# Designing a nanobody against the RCK C-terminal domain of STH2172

The target is the RCK C-terminal domain of STH2172, an uncharacterized transporter from Symbiobacterium thermophilum.

Target sequence: RTLKDVPGVSPEITCWTLRVCRPKAFGRTVRDLVAEHRLQVVFGRIRRGDHADVVSWETHLEEGDLVTAVGPVEELERAAQVIGC

The site spans several strands and their adjoining loops. Target I13, C15, V42, G44 and V70 form a largely nonpolar patch, accompanied by positively charged R45 and R47 and the V54–W57 segment.

Starting nanobody: EVQLLESGGGLVQPGGSLRLSCAASGFYSHDSFSSWVRQAPGKGPEWVSGIVEEYGYKYYADSVKGRFTISRDNSKNTLYLQMNSLRAEDTAVYYCARWDLDIVYQPNFYRGQGTLVTVSS

The two are predicted to dock like this:
């Protein structure tokens, strides 16, 4: 997939931290959300309270989780619409 | 202070295979996201593949699914990209890129110098 098209800008993948705040994401696994919405991002780390862990396909998202995500800006925007604020 | 060095590029015929390596040096956390980004001549960068840690799930761009495999070996501090069934459109400079995920809001980002892959008859 090609990330660019804006002259003079260096479009590339970037990393955002998303707070899980969309009710339809609560209790869903990363596998199901990525598959259902065809998200072209990779989630890295999830923080819940004072605990952090590596995201896997089986990780459940819950309200208030902080999740790092890497991908093209457009895909990060789509991920935010699905899970976060 | 992580330094990344790509290797394994070269000239290969269509249908051929190459394995790219990215060796990391310096202090680093195993908590990282590692990826391959390529830039073809005259085009913008394209995210090819990514992997979270050694055991996390993997991402592949649709253009390379089924042909490329990303892996990493934490004991050797090395990221790999196995490229099979290469096509002319895979010609690009391939960069490895890494975010250290220790810091939730501003992960440190590192990118290597790139290794050139040319797929041509």
């Amino acid at each position: 997939r090609t990330l660019k098209d804006v002259p003079g800008v260096s479009p590339e993948i970037t990393c955002w931290t998303l707070r899980v705040c969309r009710p339809k994401a609560f209790g869903r696994t990363v596998r199901d959300l990525v598959a259902e919405h065809r998200l072209q991002v990779v989630f890295g780390r999830i923080r819940r309270g004072d605990h952090a862990d590596v995201v896997s396909w089986e990780t459940h998202l819950e309200e208030g989780d902080l999740v790092t995500a890497v991908g093209p800006v457009e895909e990060l925007e789509r991920a935010a619409q699905v899970i976060g604020c | 202070e992580v330094q990344l060095l790509e290797s394994g590029g070269g000239l290969v015929q269509p249908g051929g295979s190459l394995r790219l390596s990215c060796a990391a040096s310096g202090f680093y956390s195993h908590d990282s996201f590692s990826s391959w980004v390529r830039q073809a001549p005259g085009k913008g960068p394209e995210w090819v593949s990514g992997i979270v840690e050694e055991y996390g799930y993997k991402y592949y761009a649709d253009s390379v699914k089924g042909r490329f495999t990303i892996s990493r070996d934490n004991s050797k501090n090395t990221l790999y990209l196995q490229m099979n069934s290469l096509r002319a459109e895979d010609t690009a400079v391939y960069y490895c890129a890494r975010w250290d995920l220790d810091i939730v809001y501003q992960p440190n980002f590192y990118r290597g110098q790139g290794t050139l892959v040319t797929v041509s008859s």

Numbering is sequential along each chain rather than by an antibody scheme. All structures and changes in binding described here come from computation, not from laboratory measurement. Each variant is built on and compared with the best design so far, called the reference.

## 1. Positions 33 and 53

Q: What do F33→Y in CDR1 and E53→S in CDR2 do?

A: Predicted affinity falls. In the reference, binder F33 rests against target V42 and V70, and binder E53 against target V54. The model cannot place the variant reliably. A hydroxyl may be unwelcome beside the valines, but either replacement could be responsible.

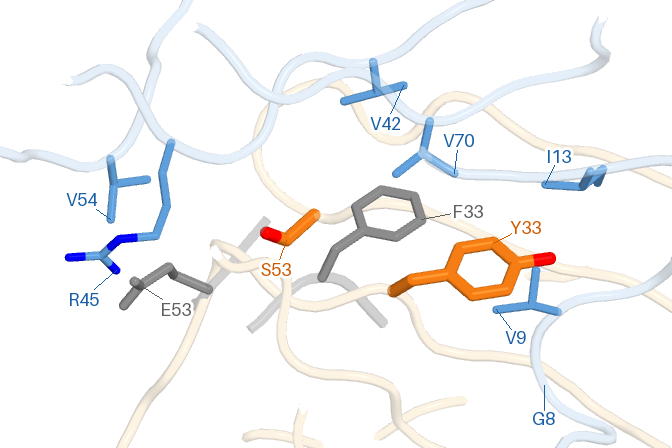
F33→Y and E53→S near target V42, R45, V54 and V70, with old side chains gray, new ones orange and target residues blue. In every panel, a dashed line is a polar contact in that particular model; only those that persist from model to model count as bonds in the text.

## 2. Positions 35 and 59

Q: How do S35→D in CDR1 and Y59→H in CDR2 fare?

A: The variant underperforms in silico, and its binding arrangement is uncertain. Binder S35 only grazes target I13, while Y59 lies against target Q40 and V42. Aspartate may bring charge too near a nonpolar surface, and histidine offers a smaller, more polar ring.

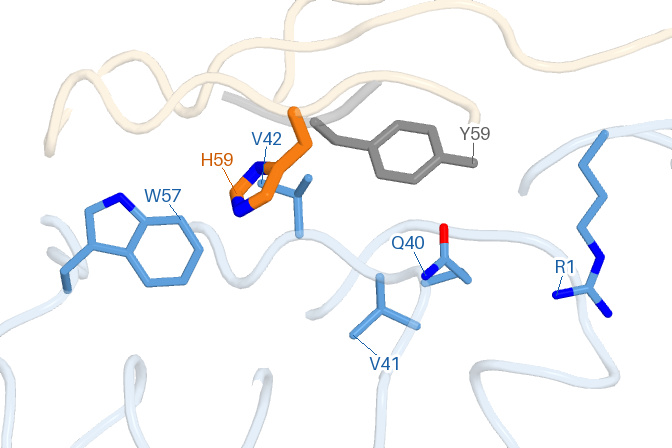
Y59→H laid onto the reference pose, near target Q40, V41 and V42.

## 3. Positions 53 and 101

Q: What about E53→R with L101→W in CDR3?

A: This pair is less likely to bind, by the model. The original residues meet target V54 and G44, respectively, and no dependable pose emerges for their replacements. Arginine might be repelled by target R45, or tryptophan might crowd the strand.

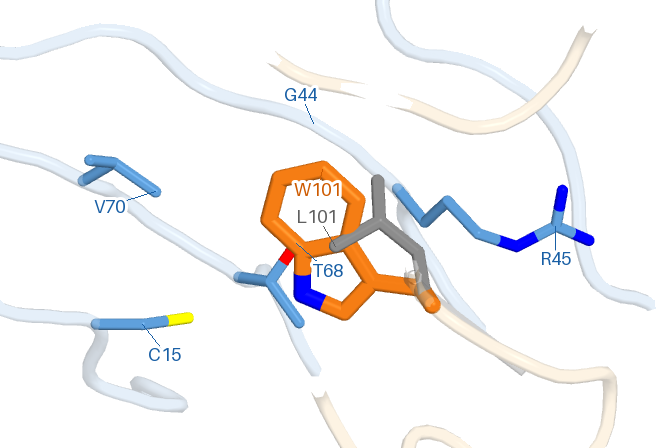
L101→W near target G44, R45 and T68.

## 4. Position 101

Q: What does L101→I do alone?

A: Predicted affinity holds about level, so the reference stays. Leucine sits against target G44, whereas isoleucine only brushes target C15, R45 and T68. The pose shifts, and binder framework residue P45 leaves target E12. Either of these equally sized nonpolar side chains appears acceptable.

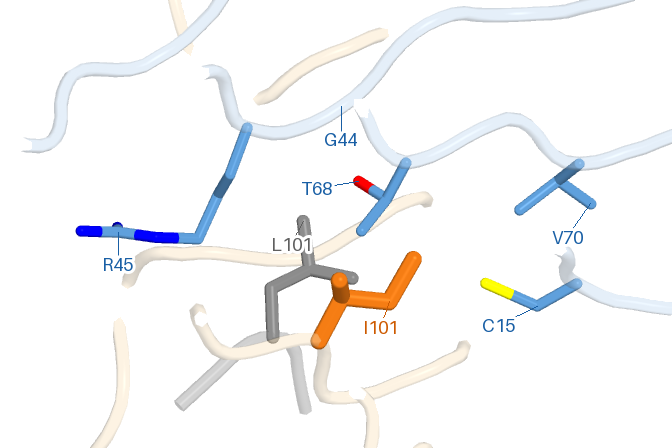
L101→I among target C15, G44, R45 and T68.

## 5. Positions 33 and 104

Q: What follows from F33→L with V104→Q in CDR3?

A: The variant roughly ties in silico and is not kept. L33 still meets target V42 and V70, suggesting that a ring is unnecessary there. Binder V104 touches target T17 and makes a backbone hydrogen bond to it, while Q104 merely skims target R47. In the shifted pose, binder D62 gains a salt bridge to target R38, and binder P45 loses target E12.

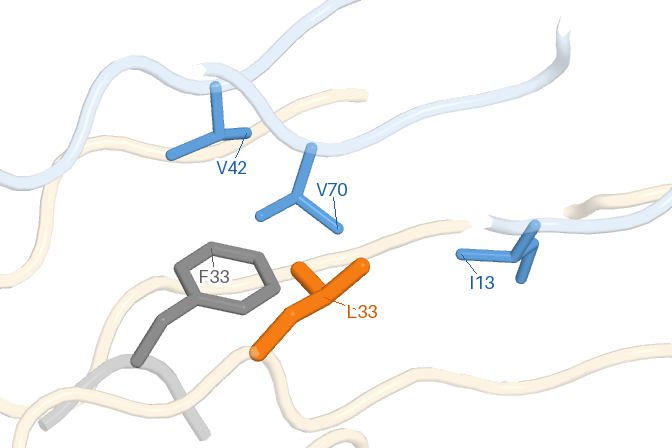
F33→L beside target I13, V42 and V70.

## 6. Positions 31, 52 and 104

Q: How do D31→N in CDR1, V52→W in CDR2 and V104→A perform?

A: They underperform in silico, leaving no trustworthy pose. Neutral asparagine cannot keep binder D31's salt bridge to target R45. Tryptophan adds considerable bulk where V52 meets target G44, and alanine offers target T17 less surface. These possible costs cannot be separated.

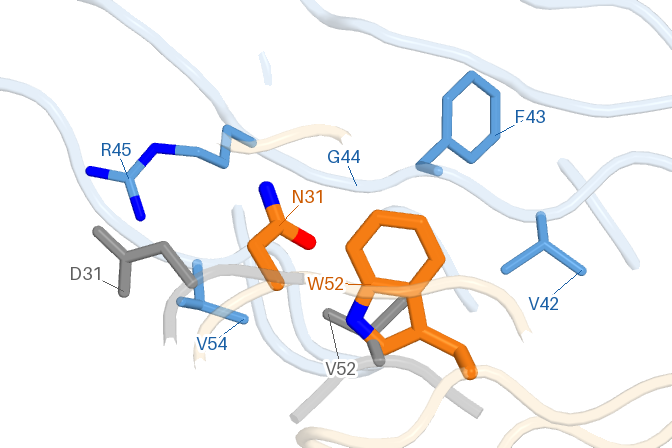
V52→W and D31→N near target G44, R45 and V54.

## 7. Positions 33, 57 and 59

Q: What happens with F33→R plus Y57→W and Y59→L in CDR2?

A: Binding becomes less likely, by the model, and the new contacts are unclear. Binder Y57 normally leans on target V42, F43 and W57, and binder F33 and Y59 also touch V42. Changing all three may disrupt the aromatic cover over that valine.

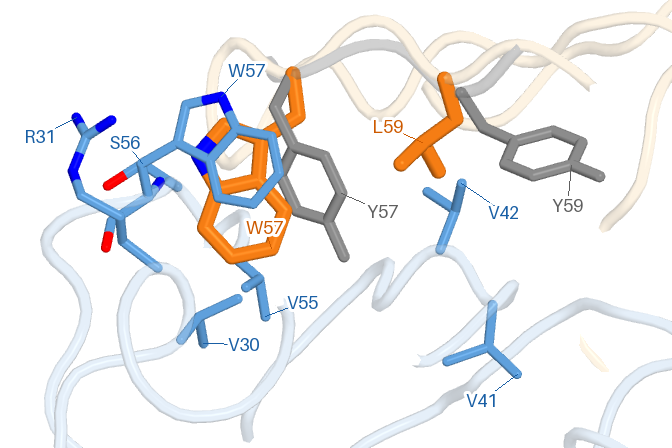
Binder Y57→W and Y59→L laid onto the reference pose, near target V41, V42 and W57.

## 8. Positions 33 and 53

Q: How does F33→V with E53→Y compare?

A: Predicted affinity is essentially unchanged, and the reference stands. V33 retains target V42 and V70, and Y53 retains target V54, although binder V104 loses its backbone hydrogen bond to target T17. A smaller nonpolar residue again seems sufficient at position 33.

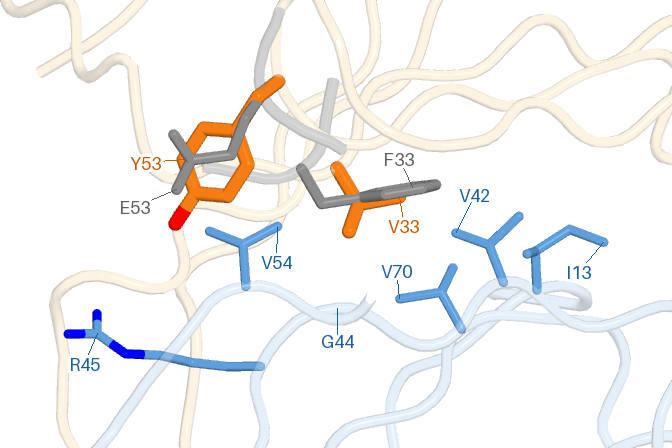
F33→V and E53→Y near target V42, V54 and V70.

## 9. Positions 33 and 53

Q: And F33→R with E53→Y?

A: Predicted affinity falls, and the model finds no convincing placement. This variant differs from the previous one only at position 33, which points to arginine. Its charge is probably poorly accommodated where phenylalanine meets target V42 and V70.

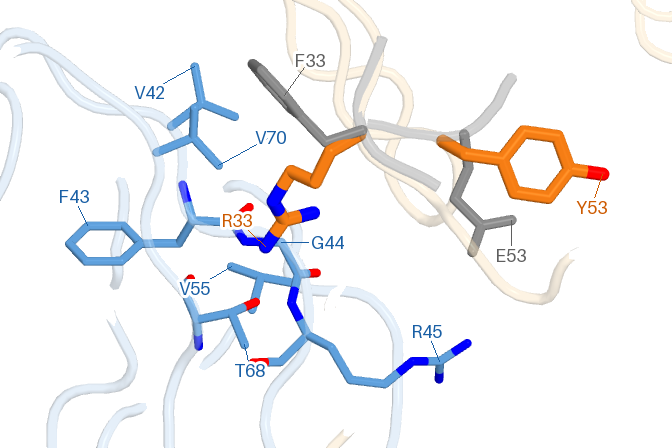
F33→R and E53→Y laid onto the reference pose, near target V42, R45 and V70.

## 10. Position 59

Q: What does Y59→W do alone?

A: It underperforms in silico. Tyrosine fits against target Q40 and V42, but tryptophan's contacts cannot be read with confidence. Since variants carrying the smaller histidine or leucine also fall behind, tyrosine's particular shape or hydroxyl may matter more than bulk.

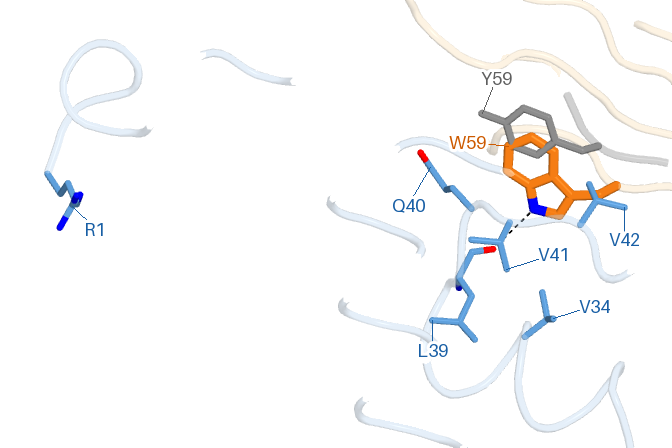
Y59→W near target Q40, V41 and V42.

## 11. Positions 33, 99 and 105

Q: What comes of F33→Y with W99→F and Y105→E in CDR3?

A: The variant is less likely to bind, by the model, and its pose is unresolved. Binder W99 covers target I13, T14, C15 and V70, while Y105 touches target T17. Both replacements reduce aromatic surface, and Y33 again brings a hydroxyl toward the target's valines. No single cause is isolated.

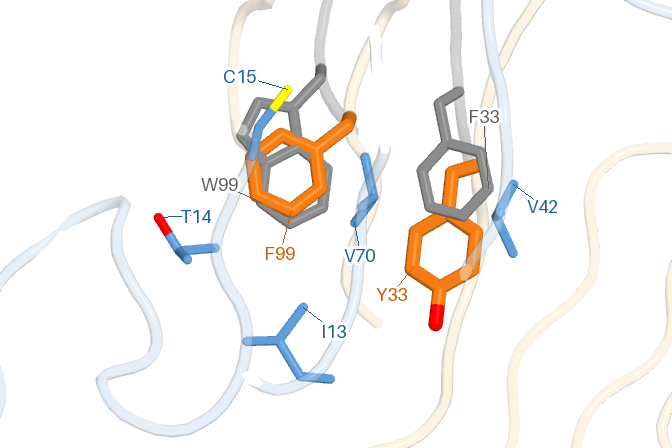
W99→F and F33→Y near target I13, C15, V42 and V70.

## 12. Positions 31, 99 and 101

Q: How do D31→Y, W99→F and L101→I fare?

A: Predicted affinity rises, and all three enter the reference. Y31 gives up the salt bridge but lies against target R45 and V54. F99 keeps tryptophan's partners, and I101 keeps target G44.

As the pose shifts, binder I103 reaches target R45 and R47, and binder Y59 hydrogen-bonds to target Q40, while V104 loses its backbone bond to target T17. Added packing along the arginines may outweigh the lost polar contacts, but the credit belongs to the set.

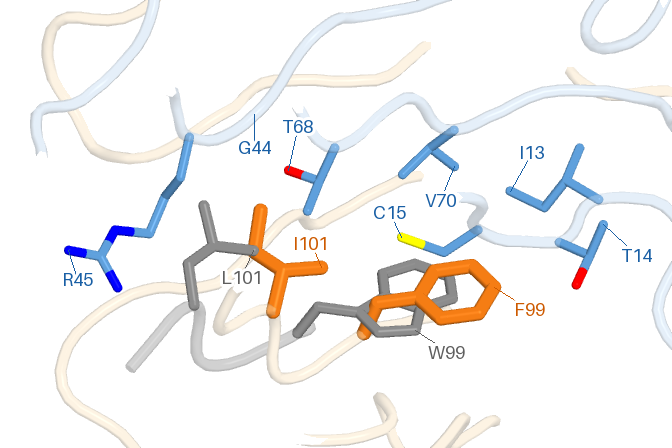
W99→F and L101→I near target I13, C15, G44 and V70.

## 13. Positions 33 and 52

Q: What happens with F33→I and V52→N?

A: The pair outperforms the reference in silico and is carried forward. I33 keeps target V42 and V70 and adds G44. Where V52 rests on target G44 and V54, N52 touches V42 and hydrogen-bonds to the backbone of target F43 and V55. Its amide plausibly satisfies backbone groups that valine cannot, though neither replacement is tested alone.

Binder V104 regains its bond to target T17. Lost are binder E1's salt bridge to target R1, Y59's bond to target Q40 and I103's contact with target R45.

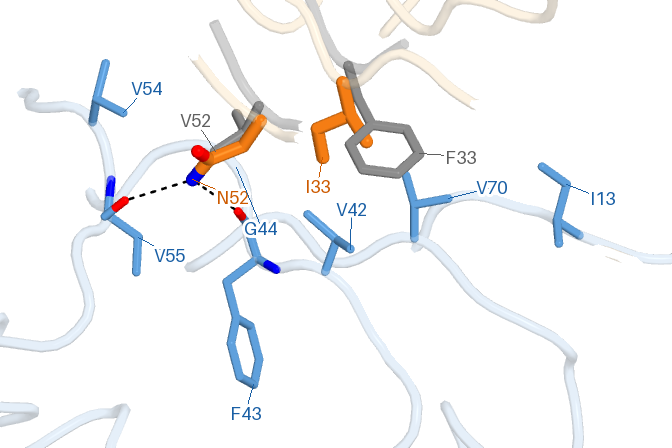
F33→I and V52→N near target V42, F43, G44, V55 and V70.

## 14. Positions 31, 50 and 104

Q: What do Y31→L, G50→L in CDR2 and V104→L do?

A: Predicted affinity falls sharply. L31 scarcely reaches tyrosine's partner, target R45, and L50 makes only glancing contact with target I13, V42 and V70. L104 trades the backbone bond to target T17 for contact with R47.

The pose moves, bringing binder Y55 to target S56, but framework P45 loses target E12 and framework W47 loses target V41 and V42. Putting a side chain in place of glycine may pry the framework away.

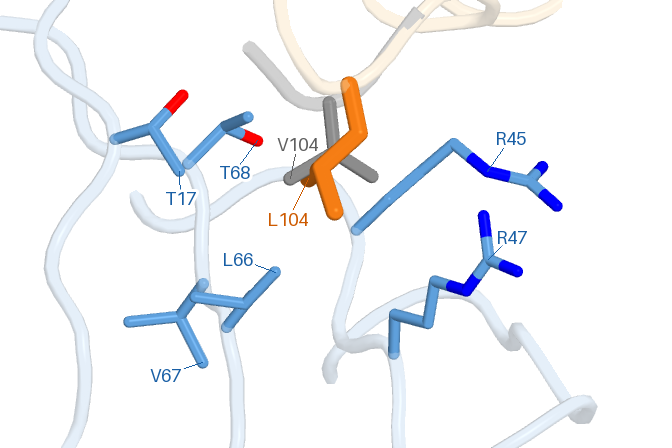
V104→L near target T17, R47 and L66.

## 15. Position 56

Q: What does G56→S in CDR2 do alone?

A: This variant is more likely to bind, by the model, and becomes the reference. Glycine has no stable partner, whereas binder S56 makes a backbone hydrogen bond to target W57. Serine may steady the loop, since it allows fewer backbone shapes.

Nearby, binder E53 gains a salt bridge to target R45, and E54 meets target V54. Binder I101 moves from target G44 to T68, and V104 loses its bond to target T17.

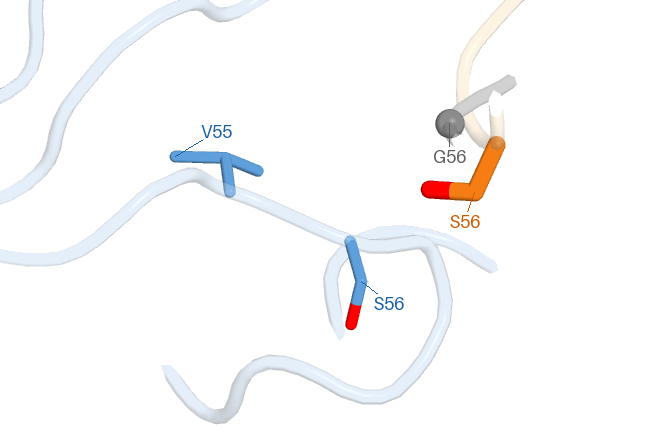
Binder G56→S beside target V55 and S56.

## 16. Positions 56 and 99

Q: How do S56→T and F99→V compare?

A: They underperform in silico. T56 keeps the backbone bond to target W57, touches target S56 and hydrogen-bonds to the backbone of target V55. V99 holds target C15 and V70 but loses I13 and T14. Binder F109 picks up T14, while framework W47 loses target Q40. Reduced coverage at position 99 is a plausible cost, though threonine may contribute.

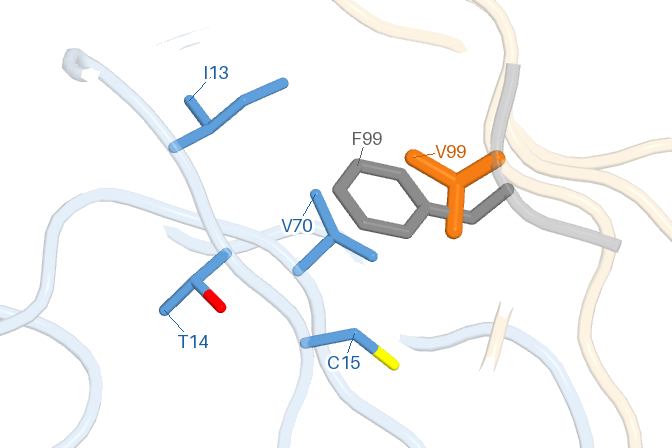
F99→V near target I13, T14, C15 and V70.

## 17. Positions 99 and 103

Q: What about F99→R and I103→L, both in CDR3?

A: Binding is far less likely, by the model, with no reliable pose. Arginine puts charge where F99 covers a mostly nonpolar patch. Leucine's different branching may also disturb I103's fit against target I46, R47, L66 and T68.

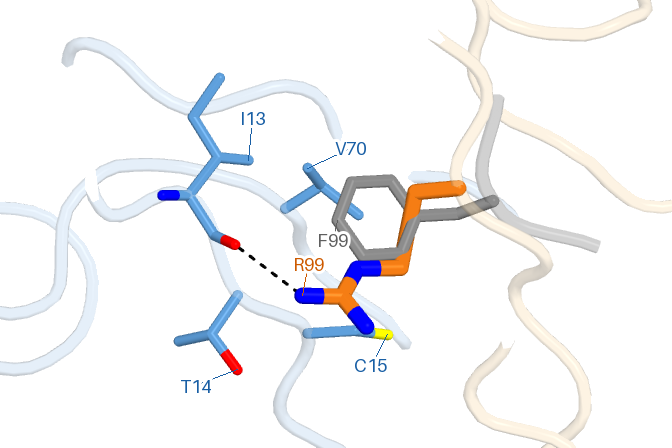
F99→R near target I13, T14, C15 and V70.

## 18. Positions 51 and 99

Q: What follows from I51→F in CDR2 with F99→S?

A: Predicted affinity falls steeply, and the complex cannot be modelled with confidence. Serine is probably too small and polar to replace the ring over target I13, T14, C15 and V70. Binder I51 hardly meets target V42, so phenylalanine there might instead disturb the nanobody's own packing.

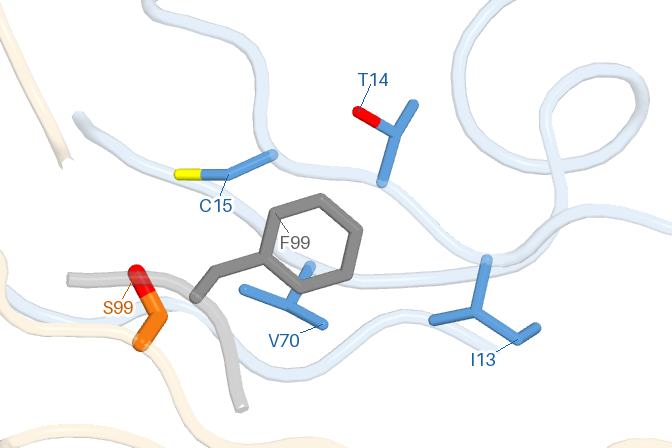
F99→S near target I13, T14, C15 and V70.

## 19. Position 56

Q: What does S56→F do alone?

A: It underperforms in silico, so serine stays. The backbone bond to target W57 persists, binder Y95 gains target V9, and binder I101 returns from target T68 to G44. These contacts do not readily explain the decline.

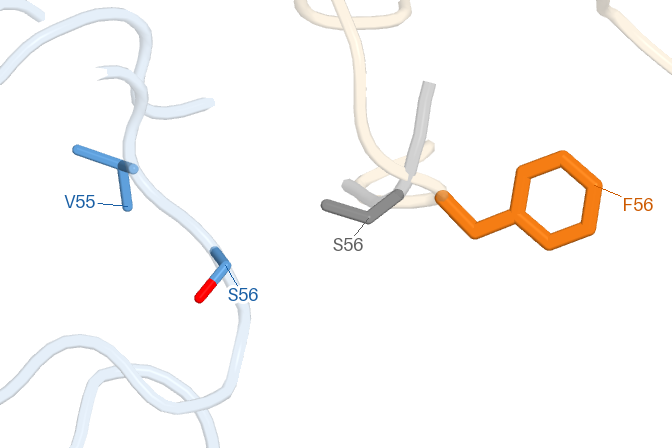
Binder S56→F beside target V55 and S56.

## What the target wants from a binder

The best design carries D31→Y, F33→I, V52→N, G56→S, W99→F and L101→I. It far outperforms the starting nanobody in silico, although confidence in its predicted interface is moderate.

Final nanobody: EVQLLESGGGLVQPGGSLRLSCAASGFYSHYSISSWVRQAPGKGPEWVSGINEEYSYKYYADSVKGRFTISRDNSKNTLYLQMNSLRAEDTAVYYCARFDIDIVYQPNFYRGQGTLVTVSS

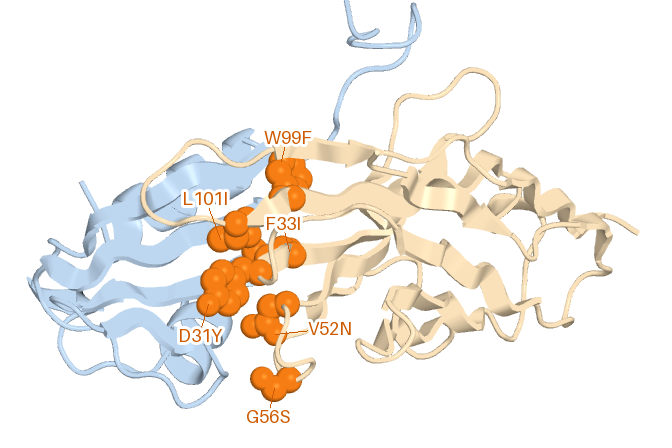
The final complex, with the target pale blue, the binder pale orange and side chains that differ from the start as orange spheres.

The predictions favor nonpolar cover for the target's central patch: an aromatic ring at binder position 99 over target I13, T14, C15 and V70, and a hydrophobic residue such as isoleucine at 33 against target V42 and V70. Binder Y31 and I101 lie along target R45, and I103 extends the interface to target R47 and L66. Framework W47 and the binder's Y57 and Y59 cover the target's Q40–F43 stretch.

In CDR2, they favor compact polar residues that pair with the target's backbone or support such pairing: asparagine at 52 and serine at 56, with binder E53 meeting the charge of target R45. Only serine's benefit is shown in isolation.

They disfavor arginine at 33, tryptophan at 59 and phenylalanine at 56. With less certainty, because other replacements accompany them, they also argue against tyrosine at 33, leucine at 50 and small or charged side chains at 99.